Researcher: The target is the Phage-Barnase-EndoU-ColicinE5/D-RelE like nuclease 3 domain-containing protein.

Target sequence: MEFATVAKPGAISKVTGVDVRGFRHAVSNQSISHTLKRHGNPKVEAPRGQIAVTPKDFEKLPQIVRLGTVHAPEPHKSLLPRFVIKAEIDGIGYHYVGDVKAGKRRLDMVSLRMKKGSW

Starting minibinder: EILERIRELLGLDDPQDQRQVQRGIARFLREVQANGGSREAARAAVADFVEDSDDPDSKRRILEFVVEQAFEEGFDAVFRRIEANEEALARLEQ

Folding the sequences together gives this model.
């Protein structure tokens, strides 16, 4: 599901090496399920200093990609060009990972993490 | 065979995206080769690579397939196949 037009195409293009002007941010049931499986258990996330992600938190995706700052990913564990968006909304820090699907002109969410404060 | 698995398992039908995935596979295989690893160490590297990935099962299946090919046919043979595929895909992007 596409949920926004890219708000910061210059920054994303810089970190990914792909011209993403006009691309659409998208999220899939698969990436939501992956995020909830990996980051949705408070007993796992609390020792990491993180907040468990819930299904309602994905309602924030449009704000996250619009307001956040774009960063390079951690060392290579991606088969596609990748970027990170970090946003703080109402005291909650979001760490959003996206991949570039150039042929679809799409920026797909890979995962989402949350904590108090900034990432 | 690599291209078919990319299309089927990852749902990527555009040549530009298929080229990027093959580059990612080549980077992974170079790291496996550089570590001088056994087949067992390479499988552990696949598990580590996909640990925080979306769709880890599909990516695992592709990476395990190319690792097996590298150990059966030689790493250089798989790299040459990837290079040939990248050249063919580049022509289709035009």
């Amino acid at each position: 599901m596409e949920f926004a037009t890219v708000a910061k195409p210059g920054a994303i293009s810089k970190v990914t090496g792909v011209d993403v002007r006009g691309f659409r941010h998208a999220v899939s049931n698969q990436s939501i399920s992956h995020t909830l499986k990996r980051h949705g258990n408070p007993k796992v996330e609390a020792p990491r200093g993180q907040i468990a992600v819930t299904p309602k938190d994905f309602e924030k995706l449009p704000q996250i990609v619009r307001l956040g700052t774009v960063h390079a990913p951690e060392p290579h564990k991606s088969l596609l060009p990748r970027f990170v968006i970090k946003a703080e909304i109402d005291g909650i820090g979001y760490h959003y990972v996206g991949d570039v699907k150039a042929g679809k002109r799409r920026l797909d969410m890979v995962s989402l993490r949350m904590k108090k404060g900034s990432w | 065979e690599i291209l078919e698995r990319i299309r089927e398992l990852l749902g990527l039908d555009d040549p530009q995206d298929q080229r990027q995935v093959q580059r990612g596979i080549a980077r992974f295989l170079r790291e496996v080769q550089a570590n001088g690893g056994s087949r067992e160490a390479a499988r552990a590297a696949v598990a580590d690579f996909v640990e925080d990935s979306d769709d880890p099962d599909s990516k695992r299946r592709i990476l395990e397939f190319v690792v097996e090919q590298a150990f059966e046919e030689g790493f250089d043979a798989v790299f040459r196949r990837i290079e040939a595929n990248e050249e063919a895909l580049a022509r289709l992007e035009q």

Modeller: All structures and effects on binding here are computed predictions, not measurements.

Researcher: What does Asp54Ala do to the starting binder?

Modeller: It is predicted to bind far worse. Asp54 sits in a binder loop against the target's His34 and Val110, close to the like charge of target Asp99. Alanine removes that charge but also shortens the side chain, and the variant has no reliable placement on the target. The start remains the parent, the design we build on.

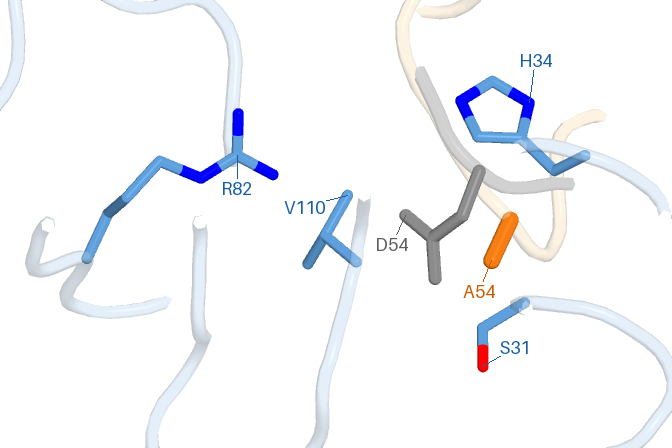
Asp54Ala, with the old side chain gray, the new one orange, and target Ser31, His34, Arg82 and Val110 blue. Each close-up shows one of several predicted models, with close polar atoms joined by dashes; the text goes by what most predictions agree on, which may be fewer bonds.

Researcher: And Gln20Ala, in the binder's second helix?

Modeller: That ranks higher and becomes the parent. Both side chains rest against target Pro81, so a small nonpolar group may suit the proline ring better than a long polar one. Binder Asp54 also no longer lies close to target Asp99.

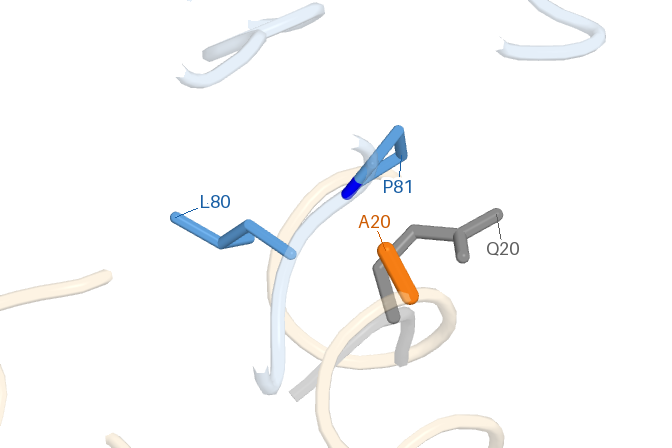
Gln20Ala beside target Leu80 and Pro81.

Researcher: What about Gln16Tyr/Asp54Asn?

Modeller: The pair ranks far lower and is dropped. In the parent, Gln16 touches target Ala102, while Asp54 meets target His34 and Val110 and hydrogen-bonds through its backbone to target Gln30. The variant's binding geometry is uncertain, and neither substitution can be blamed alone.

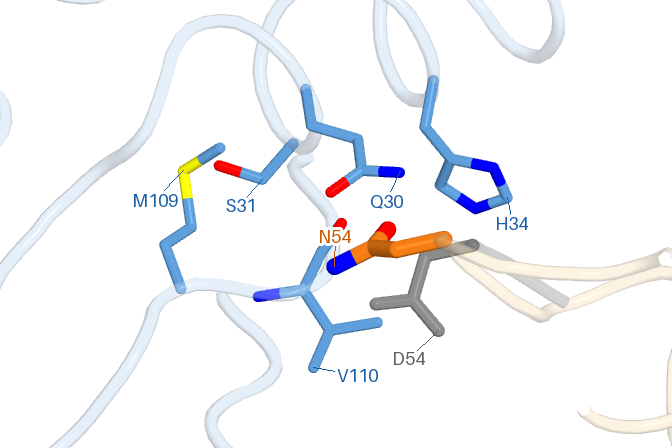
Asp54Asn among target Gln30, His34 and Val110.

Researcher: How does Asp17Val fare?

Modeller: Predicted binding is far worse, so Asp17 stays. From helix 2, it leans on target Lys101 and hydrogen-bonds to the backbone of target Ala102 and Gly103. A carboxylate suits a loop's exposed NH groups. Valine's side chain cannot accept such bonds, which may be why no dependable complex emerges.

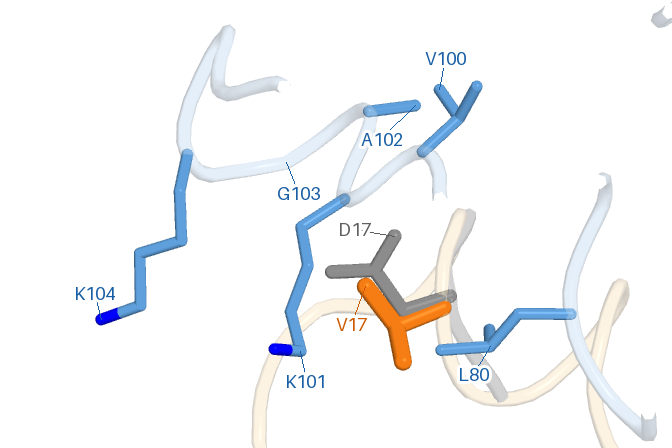
Asp17Val, laid onto the parent's pose, near target Lys101, Ala102 and Gly103.

Researcher: What happens with Ile62Leu, in helix 4?

Modeller: It is predicted to bind better and is carried forward. Isoleucine has no consistent target contact, whereas leucine, branching farther out, just grazes target Leu79. Binder Leu12 now reaches target Leu80, and binder Val21 gains a backbone-to-backbone hydrogen bond with Leu79, though binder Asp52 loses its backbone bond to target His34. The target's leucine-bearing loop may simply seat better.

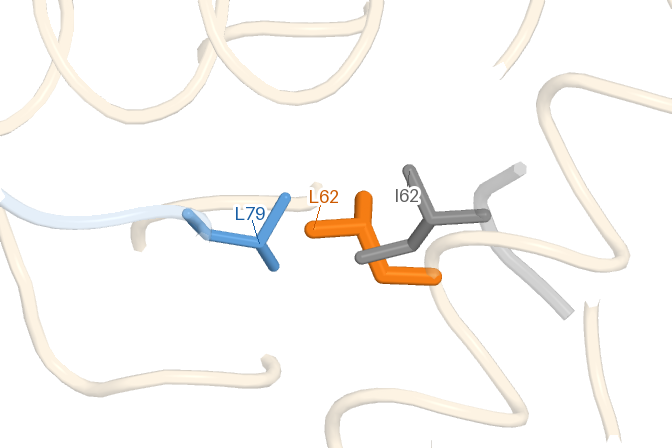
Ile62Leu next to target Leu79.

Researcher: And Gly24Asn, in helix 2?

Modeller: This step ranks higher, giving a new parent. Glycine only brushes target Ser78 and Leu79. Asparagine hydrogen-bonds to the backbone of both and lies against Leu79. Its short amide seems to fit the loop's edge well enough to outweigh the bond lost between binder Arg27 and the Ser78 backbone.

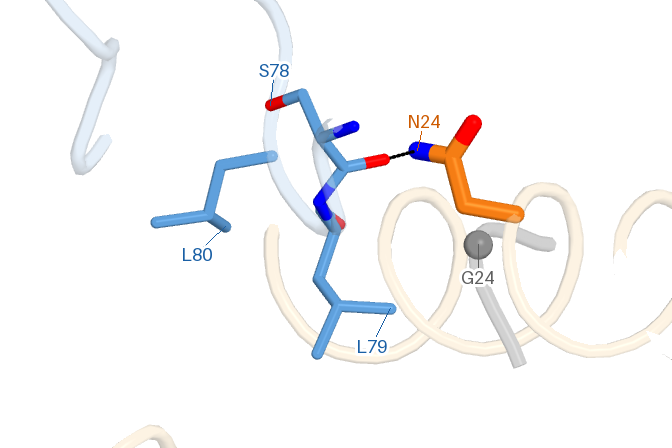
Gly24Asn alongside target Ser78, Leu79 and Leu80.

Researcher: What does Ala20Leu do?

Modeller: It ranks far lower, and alanine is kept. Alanine sits against target Pro81, but with leucine the binder cannot be placed with confidence. Since alanine also outranks glutamine, space here is probably tight.

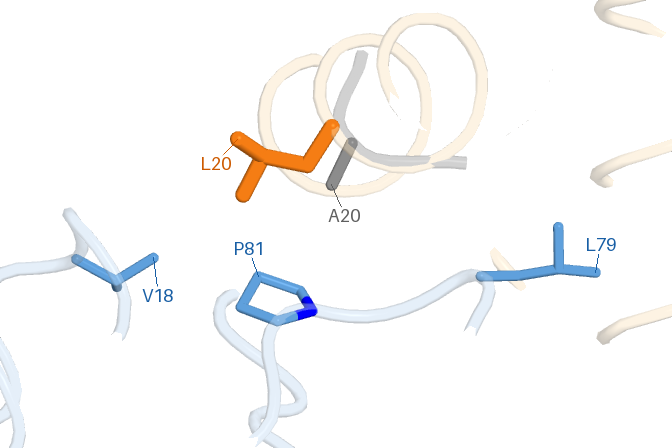
Ala20Leu with target Val18, Leu79 and Pro81.

Researcher: How about Arg27Gly/Asp54Ala?

Modeller: The rank is about the same, so the parent stands. Glycine gives up Arg27's faint contact with target His76 and Ser78. Ala54 rests on target Gln30 and Ser31, replacing aspartate's contacts with His34 and Val110 and its backbone bond to Gln30. The salt bridge to target Arg38 passes from binder Asp52 to Glu51, and Asp52 gains hydrogen bonds to target His34 and Arg82. Asp54Ala is costly in the starting design, so its effect appears to depend on the surrounding sequence.

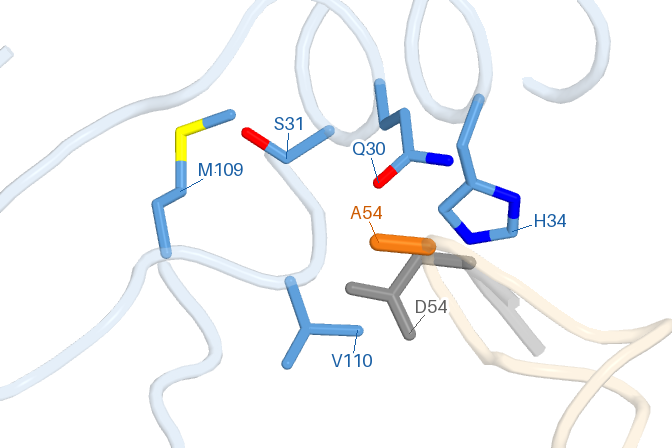
Asp54Ala near target Gln30, Ser31, His34 and Val110.

Researcher: And Asp17Tyr/Phe49Gln?

Modeller: That variant is predicted to bind far worse and is set aside. It removes the carboxylate that holds the backbone of target Ala102 and Gly103, along with the helix 3 ring that covers target Lys77, Ser78 and Leu79. No trustworthy arrangement results, and the cost of losing Phe49 cannot be separated out.

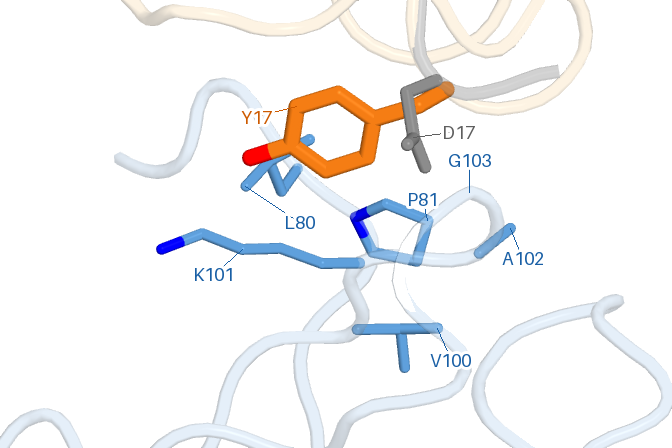
Asp17Tyr, overlaid on the parent's pose, with target Lys101, Ala102 and Gly103.

Researcher: What about Asp17Ala alone?

Modeller: It ranks far below the parent, which is retained. Again the bound position is unresolved. Alanine is too small for crowding to be likely, so the shared problem with valine and tyrosine is probably the missing hydrogen bonds to target Ala102 and Gly103.

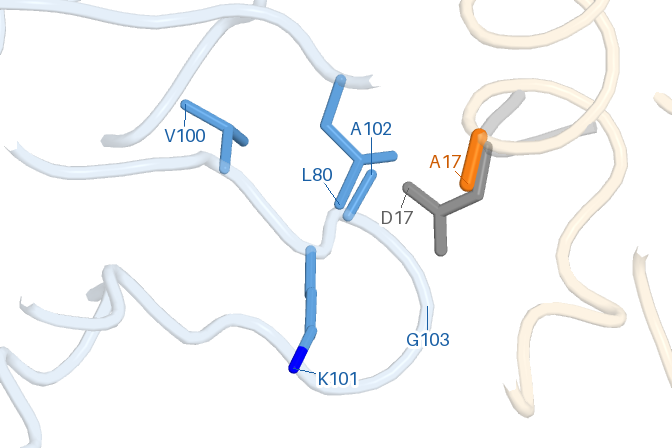
Asp17Ala, placed on the parent's pose, beside target Lys101, Ala102 and Gly103.

Researcher: How does Asn24Tyr compare?

Modeller: Modelled binding is much worse, so asparagine remains. Tyrosine lies across target Lys77, Ser78 and Leu79 without asparagine's hydrogen bonds. Some contacts appear, including binder Leu10 with Leu79, but binder Ala20 leaves target Pro81, and binder Phe49 leaves Ser78 and Leu79. The ring seems to displace neighbouring packing.

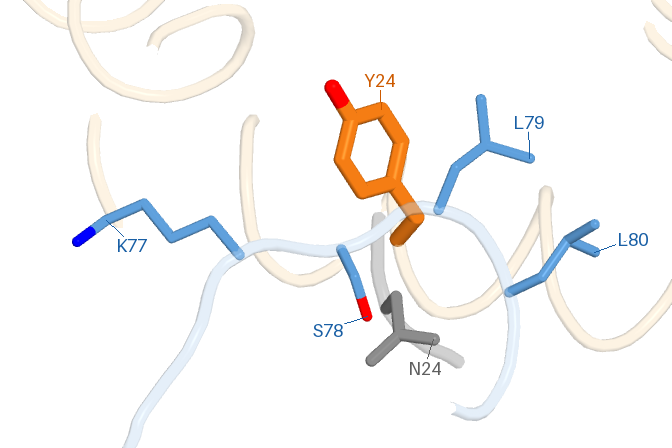
Asn24Tyr against target Lys77, Ser78, Leu79 and Leu80.

Researcher: And Glu31His, farther along helix 2?

Modeller: It ranks lower and is not kept. Neither residue holds a consistent contact with the target in this comparison, so the contacts do not explain the drop.

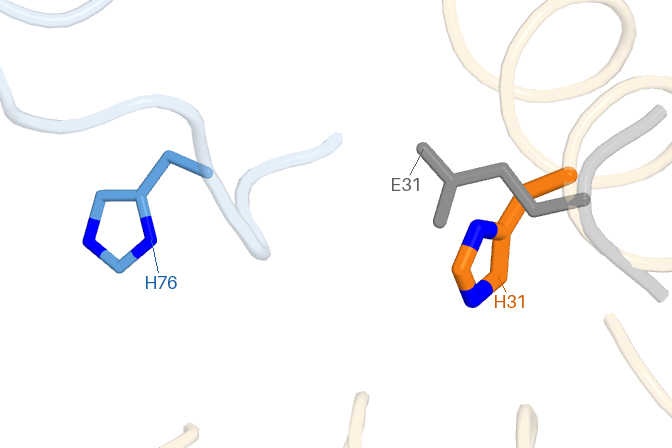
Glu31His with target His76.

Researcher: What comes of Gln22Leu/Asp54Ala?

Modeller: Together they are predicted to bind better, and both enter the parent. Position 22, in helix 2, has no lasting target contact before or after. Ala54 again trades target His34 and Val110 for packing against Gln30 and Ser31. Binder Arg27 gains a hydrogen bond to the backbone of target His76, binder Asp52 gains one to target His34, and binder Glu51 takes over Asp52's salt bridge to target Arg38. Leucine might stabilize its helix, but this step isolates neither substitution.

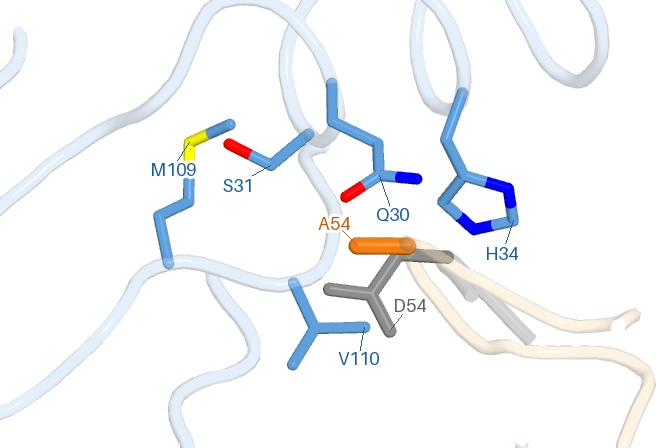
Asp54Ala amid target Gln30, Ser31, His34 and Val110.

Researcher: What about Lys59Val, in helix 4?

Modeller: Predicted binding is essentially unchanged, and Lys59 stays. Valine keeps the contact with target Leu79 and removes a positive charge near target Arg82. Elsewhere, binder Gly11 and Asp55 gain hydrogen bonds to target Lys104 and Gln30 respectively, while binder Ala20 loses target Pro81 and binder Arg27 loses its bonds to target His76. The gains and losses may cancel.

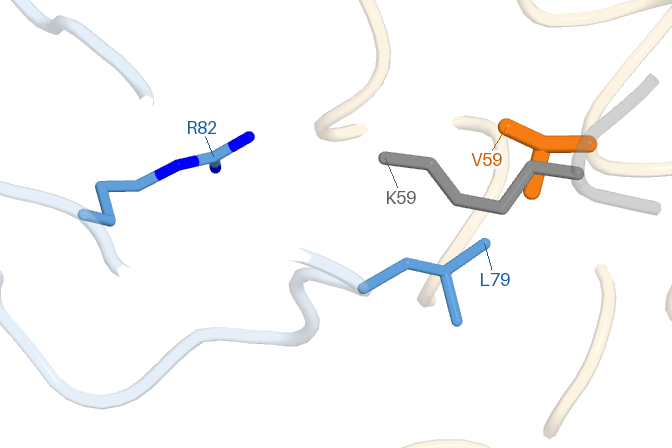
Lys59Val near target Leu79 and Arg82.

Researcher: And Asn24Trp?

Modeller: This ranks far lower, leaving the parent as it is. Tryptophan touches target Leu79 and bonds to the backbone of target Lys77, but asparagine's bonds to Ser78 and Leu79 are gone. So are binder Val21's backbone bond to Leu79 and binder Ala20's contact with target Pro81. As with tyrosine, bulk appears to unseat the loop.

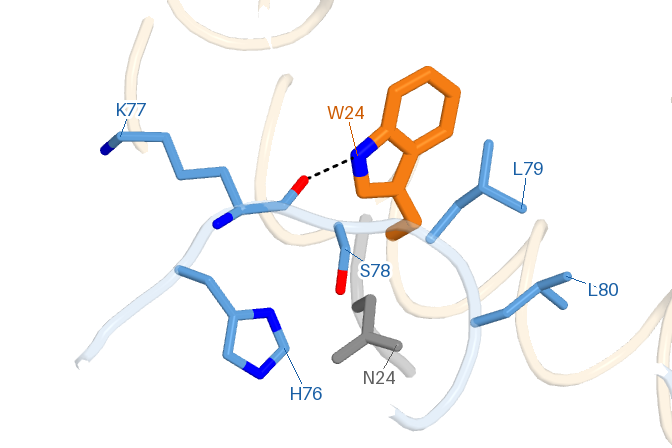
Asn24Trp beside the target stretch from His76 to Leu80.

Researcher: What does Ala84Asp do?

Modeller: It ranks about level with the parent and is not adopted. Neither side chain engages the target from this spot in helix 5, which fits the lack of effect.

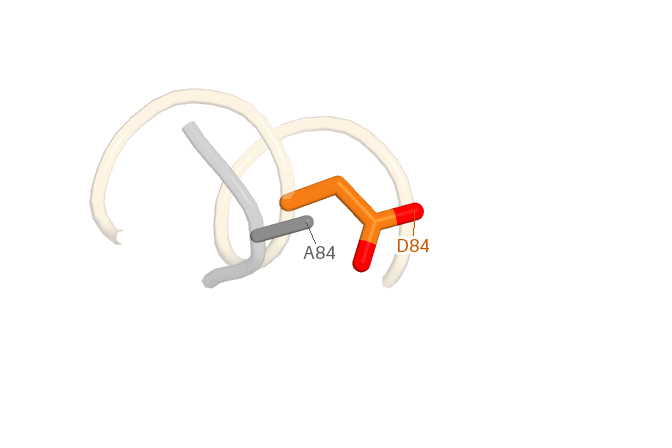
Ala84Asp, with no target residue close enough to be drawn.

Researcher: Which design ranks highest overall?

Modeller: The one carrying Gln20Ala/Gln22Leu/Gly24Asn/Asp54Ala/Ile62Leu. It is predicted to bind far better than the start, with a confidently modelled interface.

Its sequence: EILERIRELLGLDDPQDQRAVLRNIARFLREVQANGGSREAARAAVADFVEDSADPDSKRRLLEFVVEQAFEEGFDAVFRRIEANEEALARLEQ

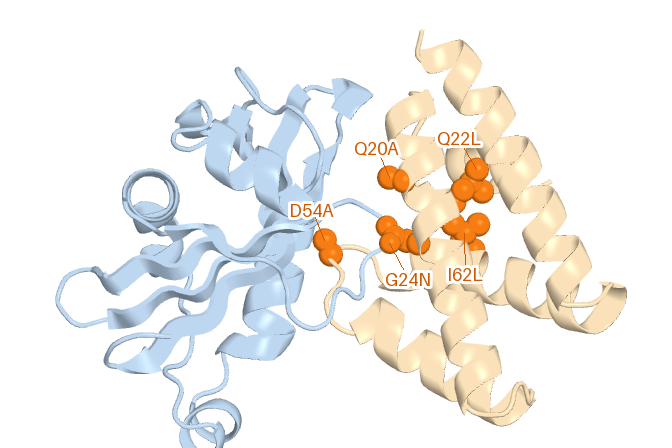
The whole final complex, with the target pale blue, the binder pale orange and side chains that differ from the start as orange spheres.

Researcher: So what does this target want from a binder?

Modeller: The predictions favor short polar side chains that hydrogen-bond to the backbone of its loops: binder Asp17 for target Ala102 and Gly103, and binder Asn24 for target Ser78 and Leu79. Around these they favor fitted nonpolar packing, with a small alanine at binder position 20 facing target Pro81 and leucine at 62 near target Leu79. Binder Leu12, Val21 and Phe49 also cover that loop, though none is varied alone.

Acidic binder residues meet the target's positive charges in the best design: Glu31 and Asp48 pair with Lys77, Glu51 with Arg38, and Asp52 with Arg82. Alanine at binder position 54 is conditional, ranking higher only alongside Leu22 in an already improved parent.

On the binder, the predictions argue against replacing Asp17, enlarging Ala20, putting a large aromatic ring at 24 or histidine at 31.